Engineer: The target is an SRPBCC domain-containing protein from Kineosporia.

Target sequence: MSGVRHHTFTVSRELDAPPETVFRVFAEDELRRIWFKLPGRGAQYSFDFRIGGEEHHESTFTQLDGPDEHVVNRGHWIDIVPQRRMVQHYGTAISGVRMWTALLTVELYELPEGNGTLLDWTEQVAFLNYRGDGGIDLQHLRGATGLRLNGLAKAVAAS

Starting minibinder sequence: RDEELEEAAREVAARAKREGMSDEEAYDALEDAVDDVLGDDEDADDFLYAALGKMIYFLNEDQ

Predicted starting complex, target first:
Amino acid sequence: MSGVRHHTFTVSRELDAPPETVFRVFAEDELRRIWFKLPGRGAQYSFDFRIGGEEHHESTFTQLDGPDEHVVNRGHWIDIVPQRRMVQHYGTAISGVRMWTALLTVELYELPEGNGTLLDWTEQVAFLNYRGDGGIDLQHLRGATGLRLNGLAKAVAAS
Amino acid sequence: RDEELEEAAREVAARAKREGMSDEEAYDALEDAVDDVLGDDEDADDFLYAALGKMIYFLNEDQ
């Protein structure tokens, strides 16, 4: 019987805005909704950006050539240090099956040349249910994260 | 539209295998390919994640 698969990955972005601007796109609900998008219709979001706050995201994900999947993401903030660090524990279920749980750490560092930020998005993931050896599941999560952070970069640039 | 997005995902996957792309290079190539298909479509972001799933399927299919 397959065991839990553990992975750690980091996606990094250099952003042309100071850490306080980058932090705002997480903290302010209107800004968060610009870049934090779930695919599919009927997406619902509940953001509570504070230590101990619970966040809930769900939607029906429509595959190009496959069955719809109901995606539920639920987590809570463990640590928030304004303009520096945000830590969340979350889990993701697909069609009622818990697929993975993760510790998310977002770190913001000032870049040396002035008004820039290095954003490091690190997830320590436990895949509870997965295909094959879990490699495909990791590719998907890492890819989706990278695409979402490209959206974050655009939201920051437009602020 | 779905057919164009699936073909784009297939083509990016084939190129990625042929050229030995990293996963990160493939993700970026996919975003570019999807932008080419959708242009100014207001739903472009919604389809990008669906195309990602298909590209990953094609990257990992046997045969």

Analyst: All structures and binding outcomes here are computed predictions, not experimental measurements.

Engineer: What does E24N, in the binder's second helix, do?

Analyst: Predicted affinity falls. Binder E24 forms a salt bridge with target R142, whereas the shorter, neutral asparagine only grazes target R13. Binder Y27 also loses its contact with target R142 and its hydrogen bond to the backbone of target Q139, so the charge pair may help position this helix.

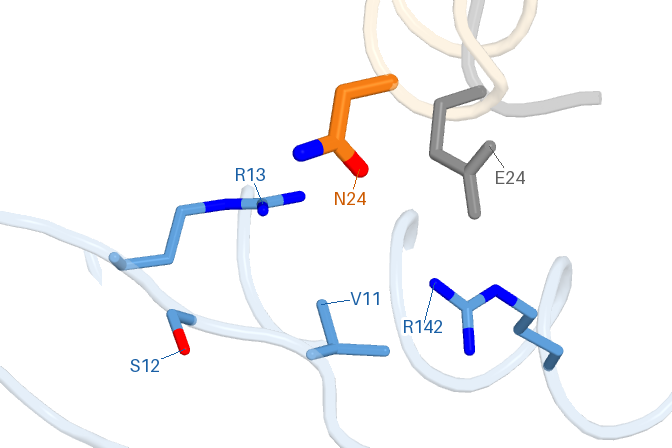
E24N beside target V11, S12, R13 and R142, with the old side chain gray, the new one orange and target residues blue. These views use one predicted model apiece and draw its polar contacts as dashes; only those that persist from model to model count as bonds in the text.

Engineer: How about N60D, near the end of the third helix?

Analyst: The calculation strongly disfavors it. Both side chains rest against target I136, but the hydrogen bond to target Q139 disappears. Aspartate has a similar shape to asparagine, yet is charged and lacks its hydrogen bond donor, which may explain the loss. Binder E31 and L52 also part from target L147 and H140, respectively.

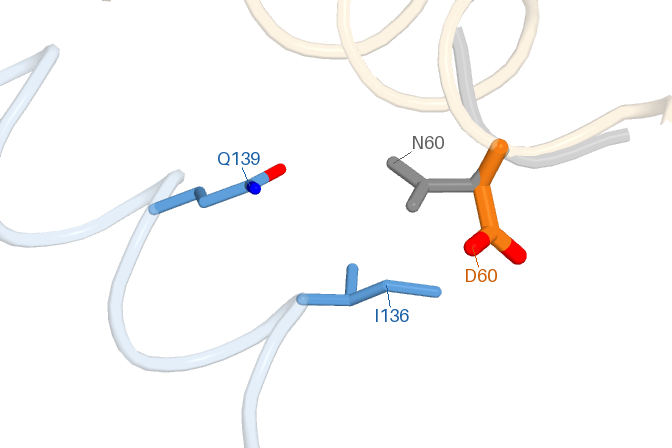
N60D with target I136 and Q139.

Engineer: And Y49L with I56F, both in the third helix?

Analyst: This mutant underperforms badly in silico. In the parent sequence, binder Y49 lies against target P39, F61, A144 and L147, and binder I56 against target Q139 and H140. The mutant cannot be placed reliably on the target. Losing the broad tyrosine ring or adding bulk at position 56 could each spoil the fit.

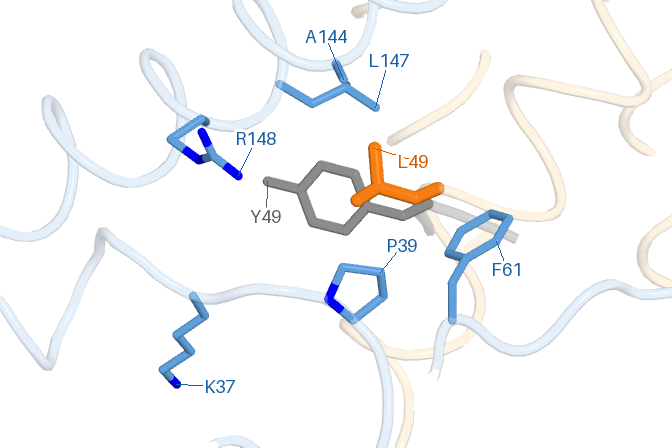
Y49L with target K37, P39, F61, A144, L147 and R148.

Engineer: What happens with a hydrophobic substitution, E24L?

Analyst: It is predicted to impair binding. Leucine cannot form the salt bridge and only brushes target R142, while binder L52 loses contact with target H140. A nonpolar surface seems a poor replacement for the charge pair. The starting design remains the parent sequence.

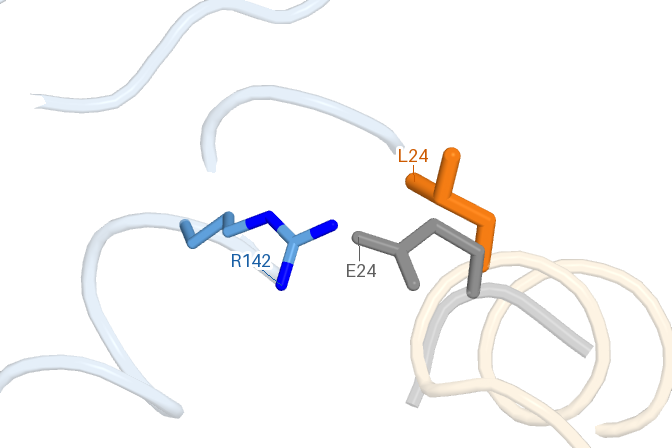
E24L with target R142.

Engineer: What about E6I, in the first helix?

Analyst: Predicted affinity rises, and E6I is carried forward. The glutamate sits near target D65, which is also negative. Isoleucine instead settles against target L64 and D65, probably both relieving repulsion and covering the hydrophobic leucine. Elsewhere, binder D23 gains close contact with target Q139.

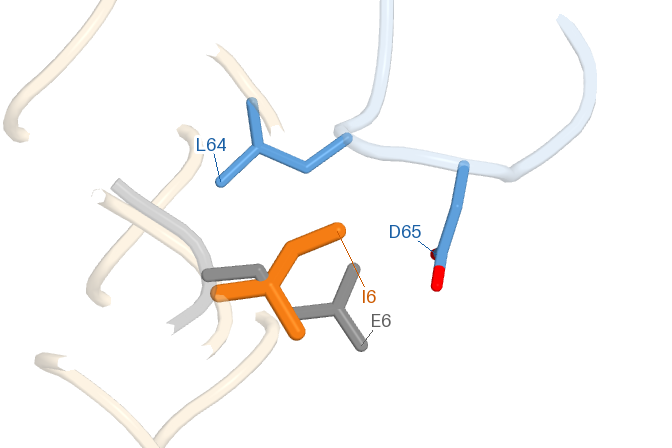
E6I with target L64 and D65.

Engineer: How do L5N and I6P in the first helix fare alongside L59F in the third?

Analyst: They are predicted to be very harmful together. Binder positions 5 and 6 no longer hold steady contact with the target, and binder D2 also leaves target L64. Position 59 skims target Q139 before and after. Proline disrupts helices and asparagine is a poor partner for leucine, but the blame cannot be assigned to any one substitution.

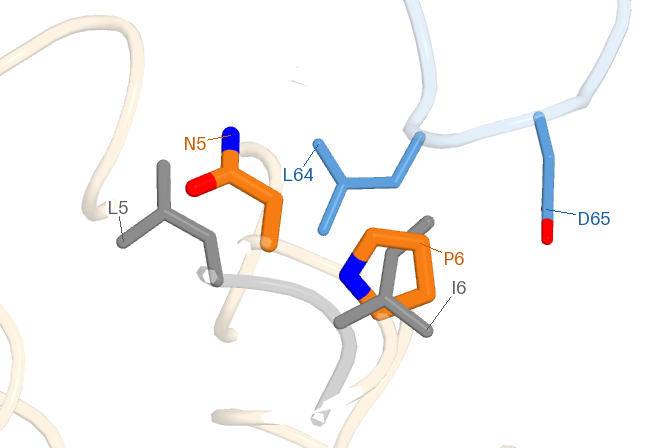
I6P and L5N with target L64 and D65.

Engineer: And D2N, at the start of the first helix?

Analyst: It is predicted to be harmless, with no clear gain, so the parent sequence keeps D2. Asparagine retains the contact with target L64 and adds a hydrogen bond to its backbone, while binder D23 fits less closely against target Q139. An extra hydrogen bond need not raise predicted affinity.

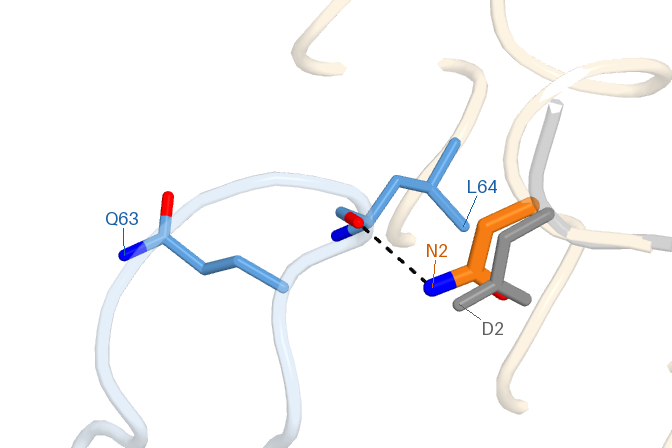
D2N with target Q63 and L64.

Engineer: What comes of D45E, A50I and L59I, all in the third helix?

Analyst: Predicted affinity falls sharply. Binder D45 forms a salt bridge with target K37, but the longer glutamate only brushes target I34 and K37. Binder I50 keeps alanine's contacts with target F61 and L64 and adds P39, while position 59 stays marginal. Binder D23 also loses target Q139. The lost polar contacts may outweigh the extra packing, though the individual effects are unresolved.

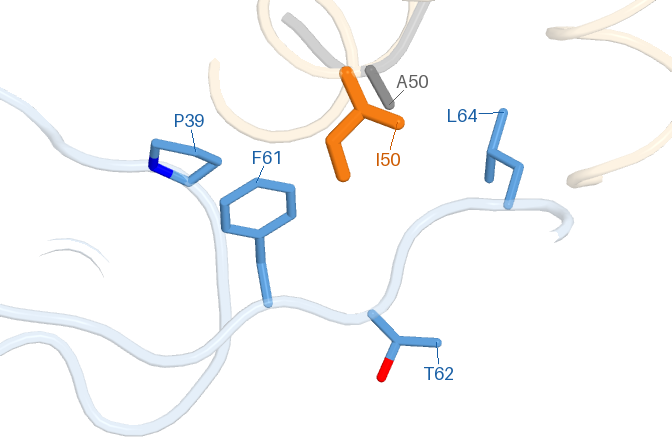
A50I with target P39, F61, T62 and L64.

Engineer: What if binder position 24 keeps its length but loses its charge, with E24Q?

Analyst: The mutant underperforms the parent sequence in silico. Glutamine trades the salt bridge with target R142 for a hydrogen bond to target R13. Binder D23 loses its hold on target Q139, and binder Y27 on target R142. In this setting, the new bond apparently does not make up for those losses.

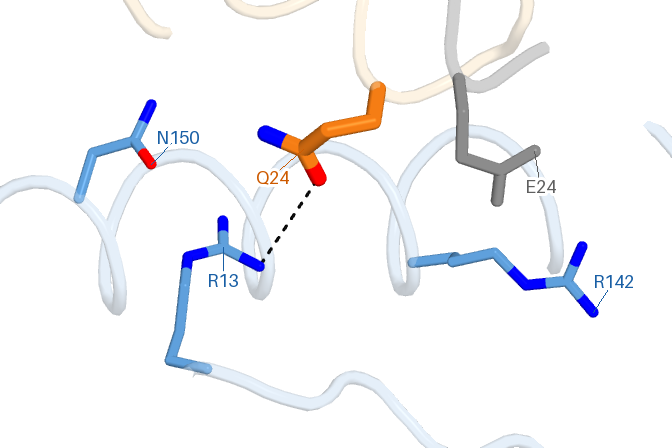
E24Q with target R13, R142 and N150.

Engineer: How does L59G do?

Analyst: It is predicted to impair binding severely, although the leucine hardly reaches target Q139. Glycine makes no lasting contact, and the second helix's contacts shift: binder E24 switches its salt bridge from target R142 to R13, binder D23 leaves target Q139, and binder D28 bonds to target N150. Leucine may support the binder's own fold, which flexible glycine would loosen.

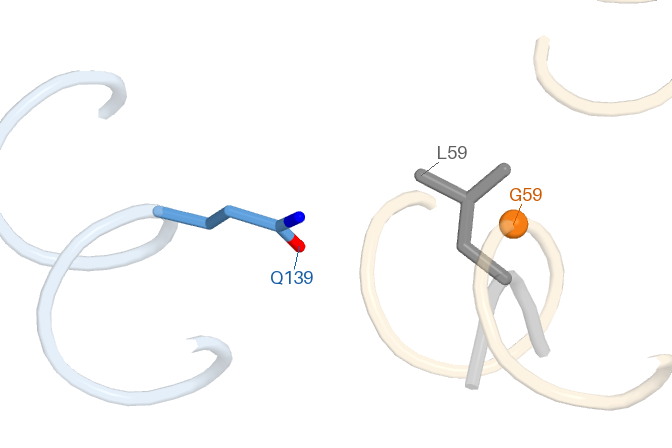
L59G with target Q139.

Engineer: And A50F by itself?

Analyst: The calculation disfavors it. Alanine fits against target F61 and L64, whereas phenylalanine makes only glancing contact with F61. Binder L5 loses target L64 and binder I6 loses target D65, suggesting that the ring is too large and displaces this target loop from the first helix.

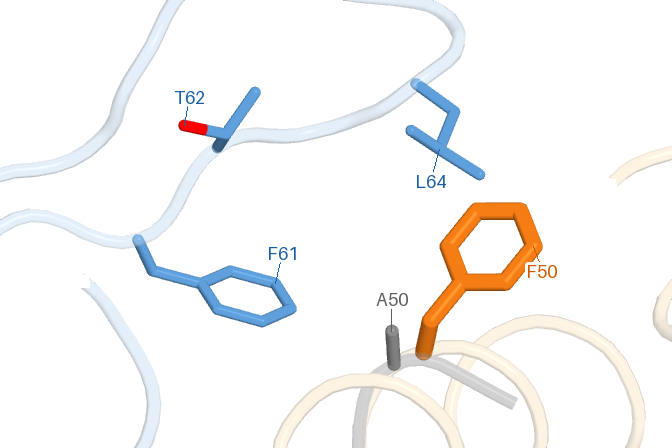
A50F with target F61, T62 and L64.

Engineer: What about D2H with A50W?

Analyst: Predicted affinity falls. Histidine has a weaker contact with target L64 than aspartate does, and tryptophan merely skims target F61 through L64. Binder L5 and K54 lose target L64, and binder I6 loses target D65. The resemblance to A50F suggests crowding, although D2H may contribute.

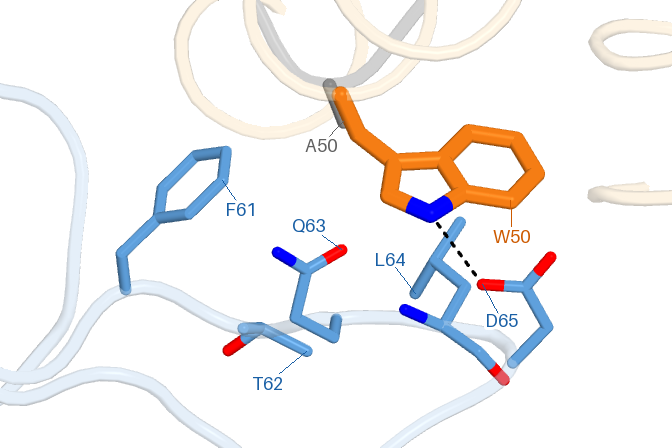
A50W with target F61, T62, Q63, L64 and D65.

Engineer: How does E31R, in the second helix, do together with L59I?

Analyst: The pair is strongly disfavored by the calculation. Binder E31 hydrogen bonds to target N150, which arginine scarcely reaches. Position 59 loses its faint contact with target Q139, and binder D23 also detaches from that residue. The charge reversal could be responsible, as could the beta-branched isoleucine, which suits helices less well than leucine.

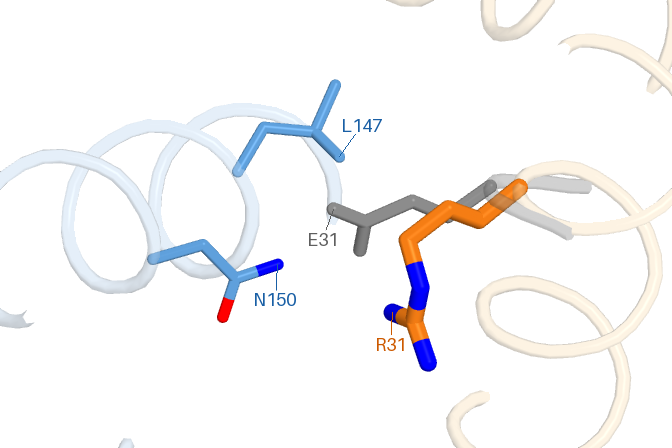
E31R with target L147 and N150.

Engineer: What happens when E24Q is paired with Y27L, one helical turn away?

Analyst: This mutant outperforms in silico and becomes the parent sequence, with E6I retained. Binder Y27 lies against target R142 and G143 and bonds to the backbone of Q139 and G143. Leucine instead nestles against target G143, G146 and L147, where the glycines leave room for a close approach. Binder Q24 gives up the salt bridge but hydrogen bonds to target R13 and N150. Binder D28 also bonds to target N150, while binder D23 loses target Q139.

Since E24Q alone is disfavored, Y27L makes the difference here, perhaps by letting the helix settle where glutamine is useful. Its effect without E24Q is unknown.

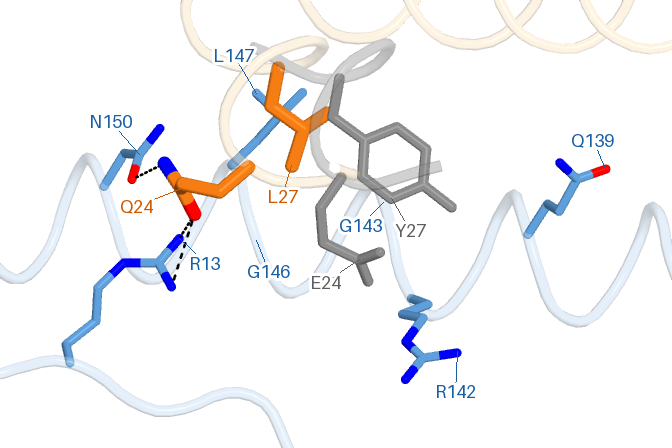
Y27L and E24Q with target R13, Q139, R142, G143, G146, L147 and N150.

Engineer: And K54L, in the third helix?

Analyst: It is predicted to be harmful. Lysine lies along target L64 and D65 and forms a salt bridge with D65, while leucine keeps only L64. Binder I6 loses target D65 too. New contacts from binder D46 to target P39 and binder F47 to target L64 apparently cannot replace the charge pair.

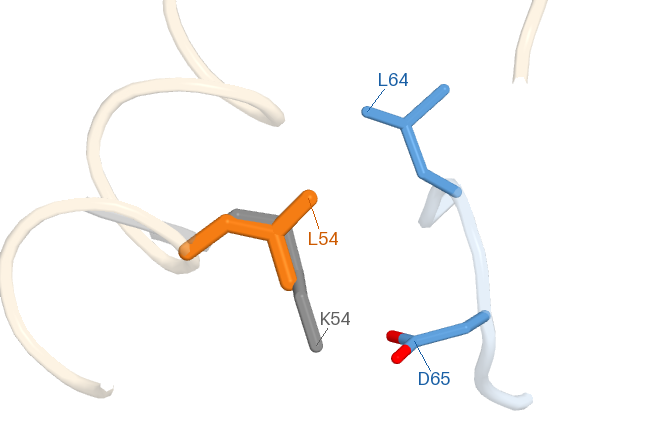
K54L with target L64 and D65.

Engineer: What about D2N combined with D23E and D28V in the second helix?

Analyst: They are predicted to improve binding, and all three enter the parent sequence. Binder N2 adds its hydrogen bond to the backbone of target L64. Binder E23 keeps the salt bridge with target R142 and lays its longer side chain against it. Binder V28 gives up the hydrogen bond to target N150. D2N alone is neutral in the earlier background, which hints at a role for the other substitutions, but neither is isolated.

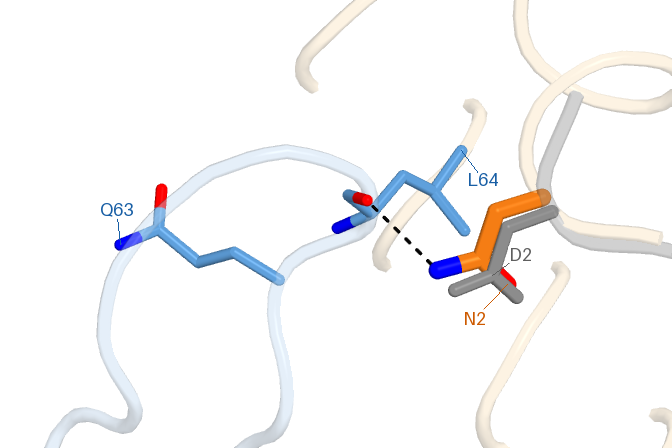
D2N with target Q63 and L64.

Engineer: How does a substitution in each helix fare: N2M, L27Q and N60V?

Analyst: Predicted affinity falls steeply. Methionine still touches target L64 and valine target I136, but their side chains lose the hydrogen bonds to target L64 and Q139. Binder Q27 keeps target L147 but leaves G143 and G146, and binder Q24 loses its bonds to target R13 and N150. That fits a coupling between binder positions 24 and 27, though any of these losses could matter.

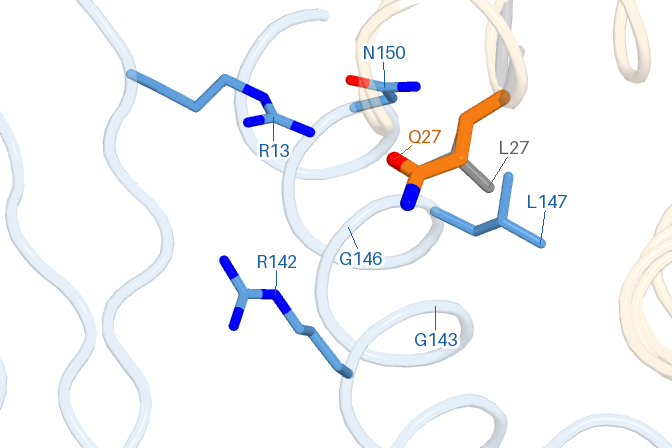
L27Q with target R13, R142, G143, G146, L147 and N150.

Engineer: And E23V in the second helix with A51R in the third?

Analyst: The mutant underperforms by a wide margin in silico, and its position on the target is too uncertain to read contacts from. Valine cannot reproduce binder E23's salt bridge with target R142. Binder A51 only grazes target L64, but a long, charged arginine may not fit there. Either could be the cause, and neither is kept.

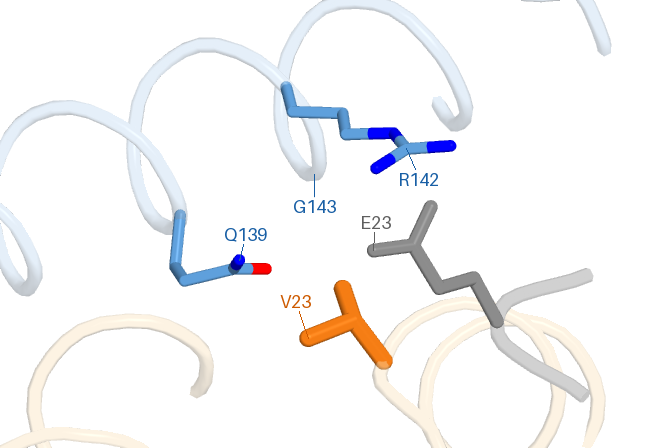
E23V with target Q139, R142 and G143.

Engineer: Which design comes out best overall?

Analyst: The one carrying D2N, E6I, D23E, E24Q, Y27L and D28V. It far outperforms the starting design in silico, and its interface is predicted with confidence.

Final sequence: RNEELIEAAREVAARAKREGMSEQEALVALEDAVDDVLGDDEDADDFLYAALGKMIYFLNEDQ

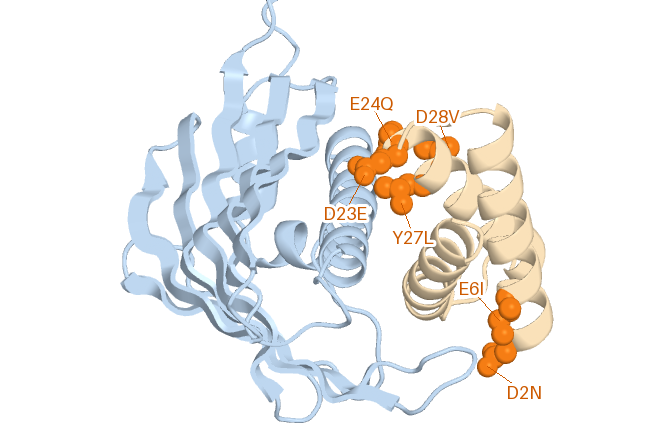
The whole final complex, with the target pale blue, the binder pale orange and side chains that differ from the start as orange spheres.

Engineer: What does this target want from a binder?

Analyst: Around target F61, L64 and D65, the predictions favor hydrophobic binder residues L5 and I6, a small A50, and a positive K54 to pair with the aspartate. Binder position 2 accepts aspartate or asparagine.

Along the target's helix, they favor binder L27 against target G143, G146 and L147, together with binder Q24 bonding to target R13 and N150. With tyrosine at binder position 27, glutamate is preferred at 24. Polar partners surround this patch: an acidic binder residue 23 for target R142, binder E31 for target N150, and the amide of binder N60 for target Q139. Binder Y49, L48, L52 and I56 supply the central hydrophobic surface, and binder D45 pairs with target K37, though support for several of these positions comes only from modelled contacts or combined substitutions.

The predictions argue against a negative charge at binder position 6 or 60, aromatic bulk at 50, and probably proline in the first helix. They also favor keeping binder L59: it makes little contact with the target, yet every mutant that replaces it is strongly disfavored.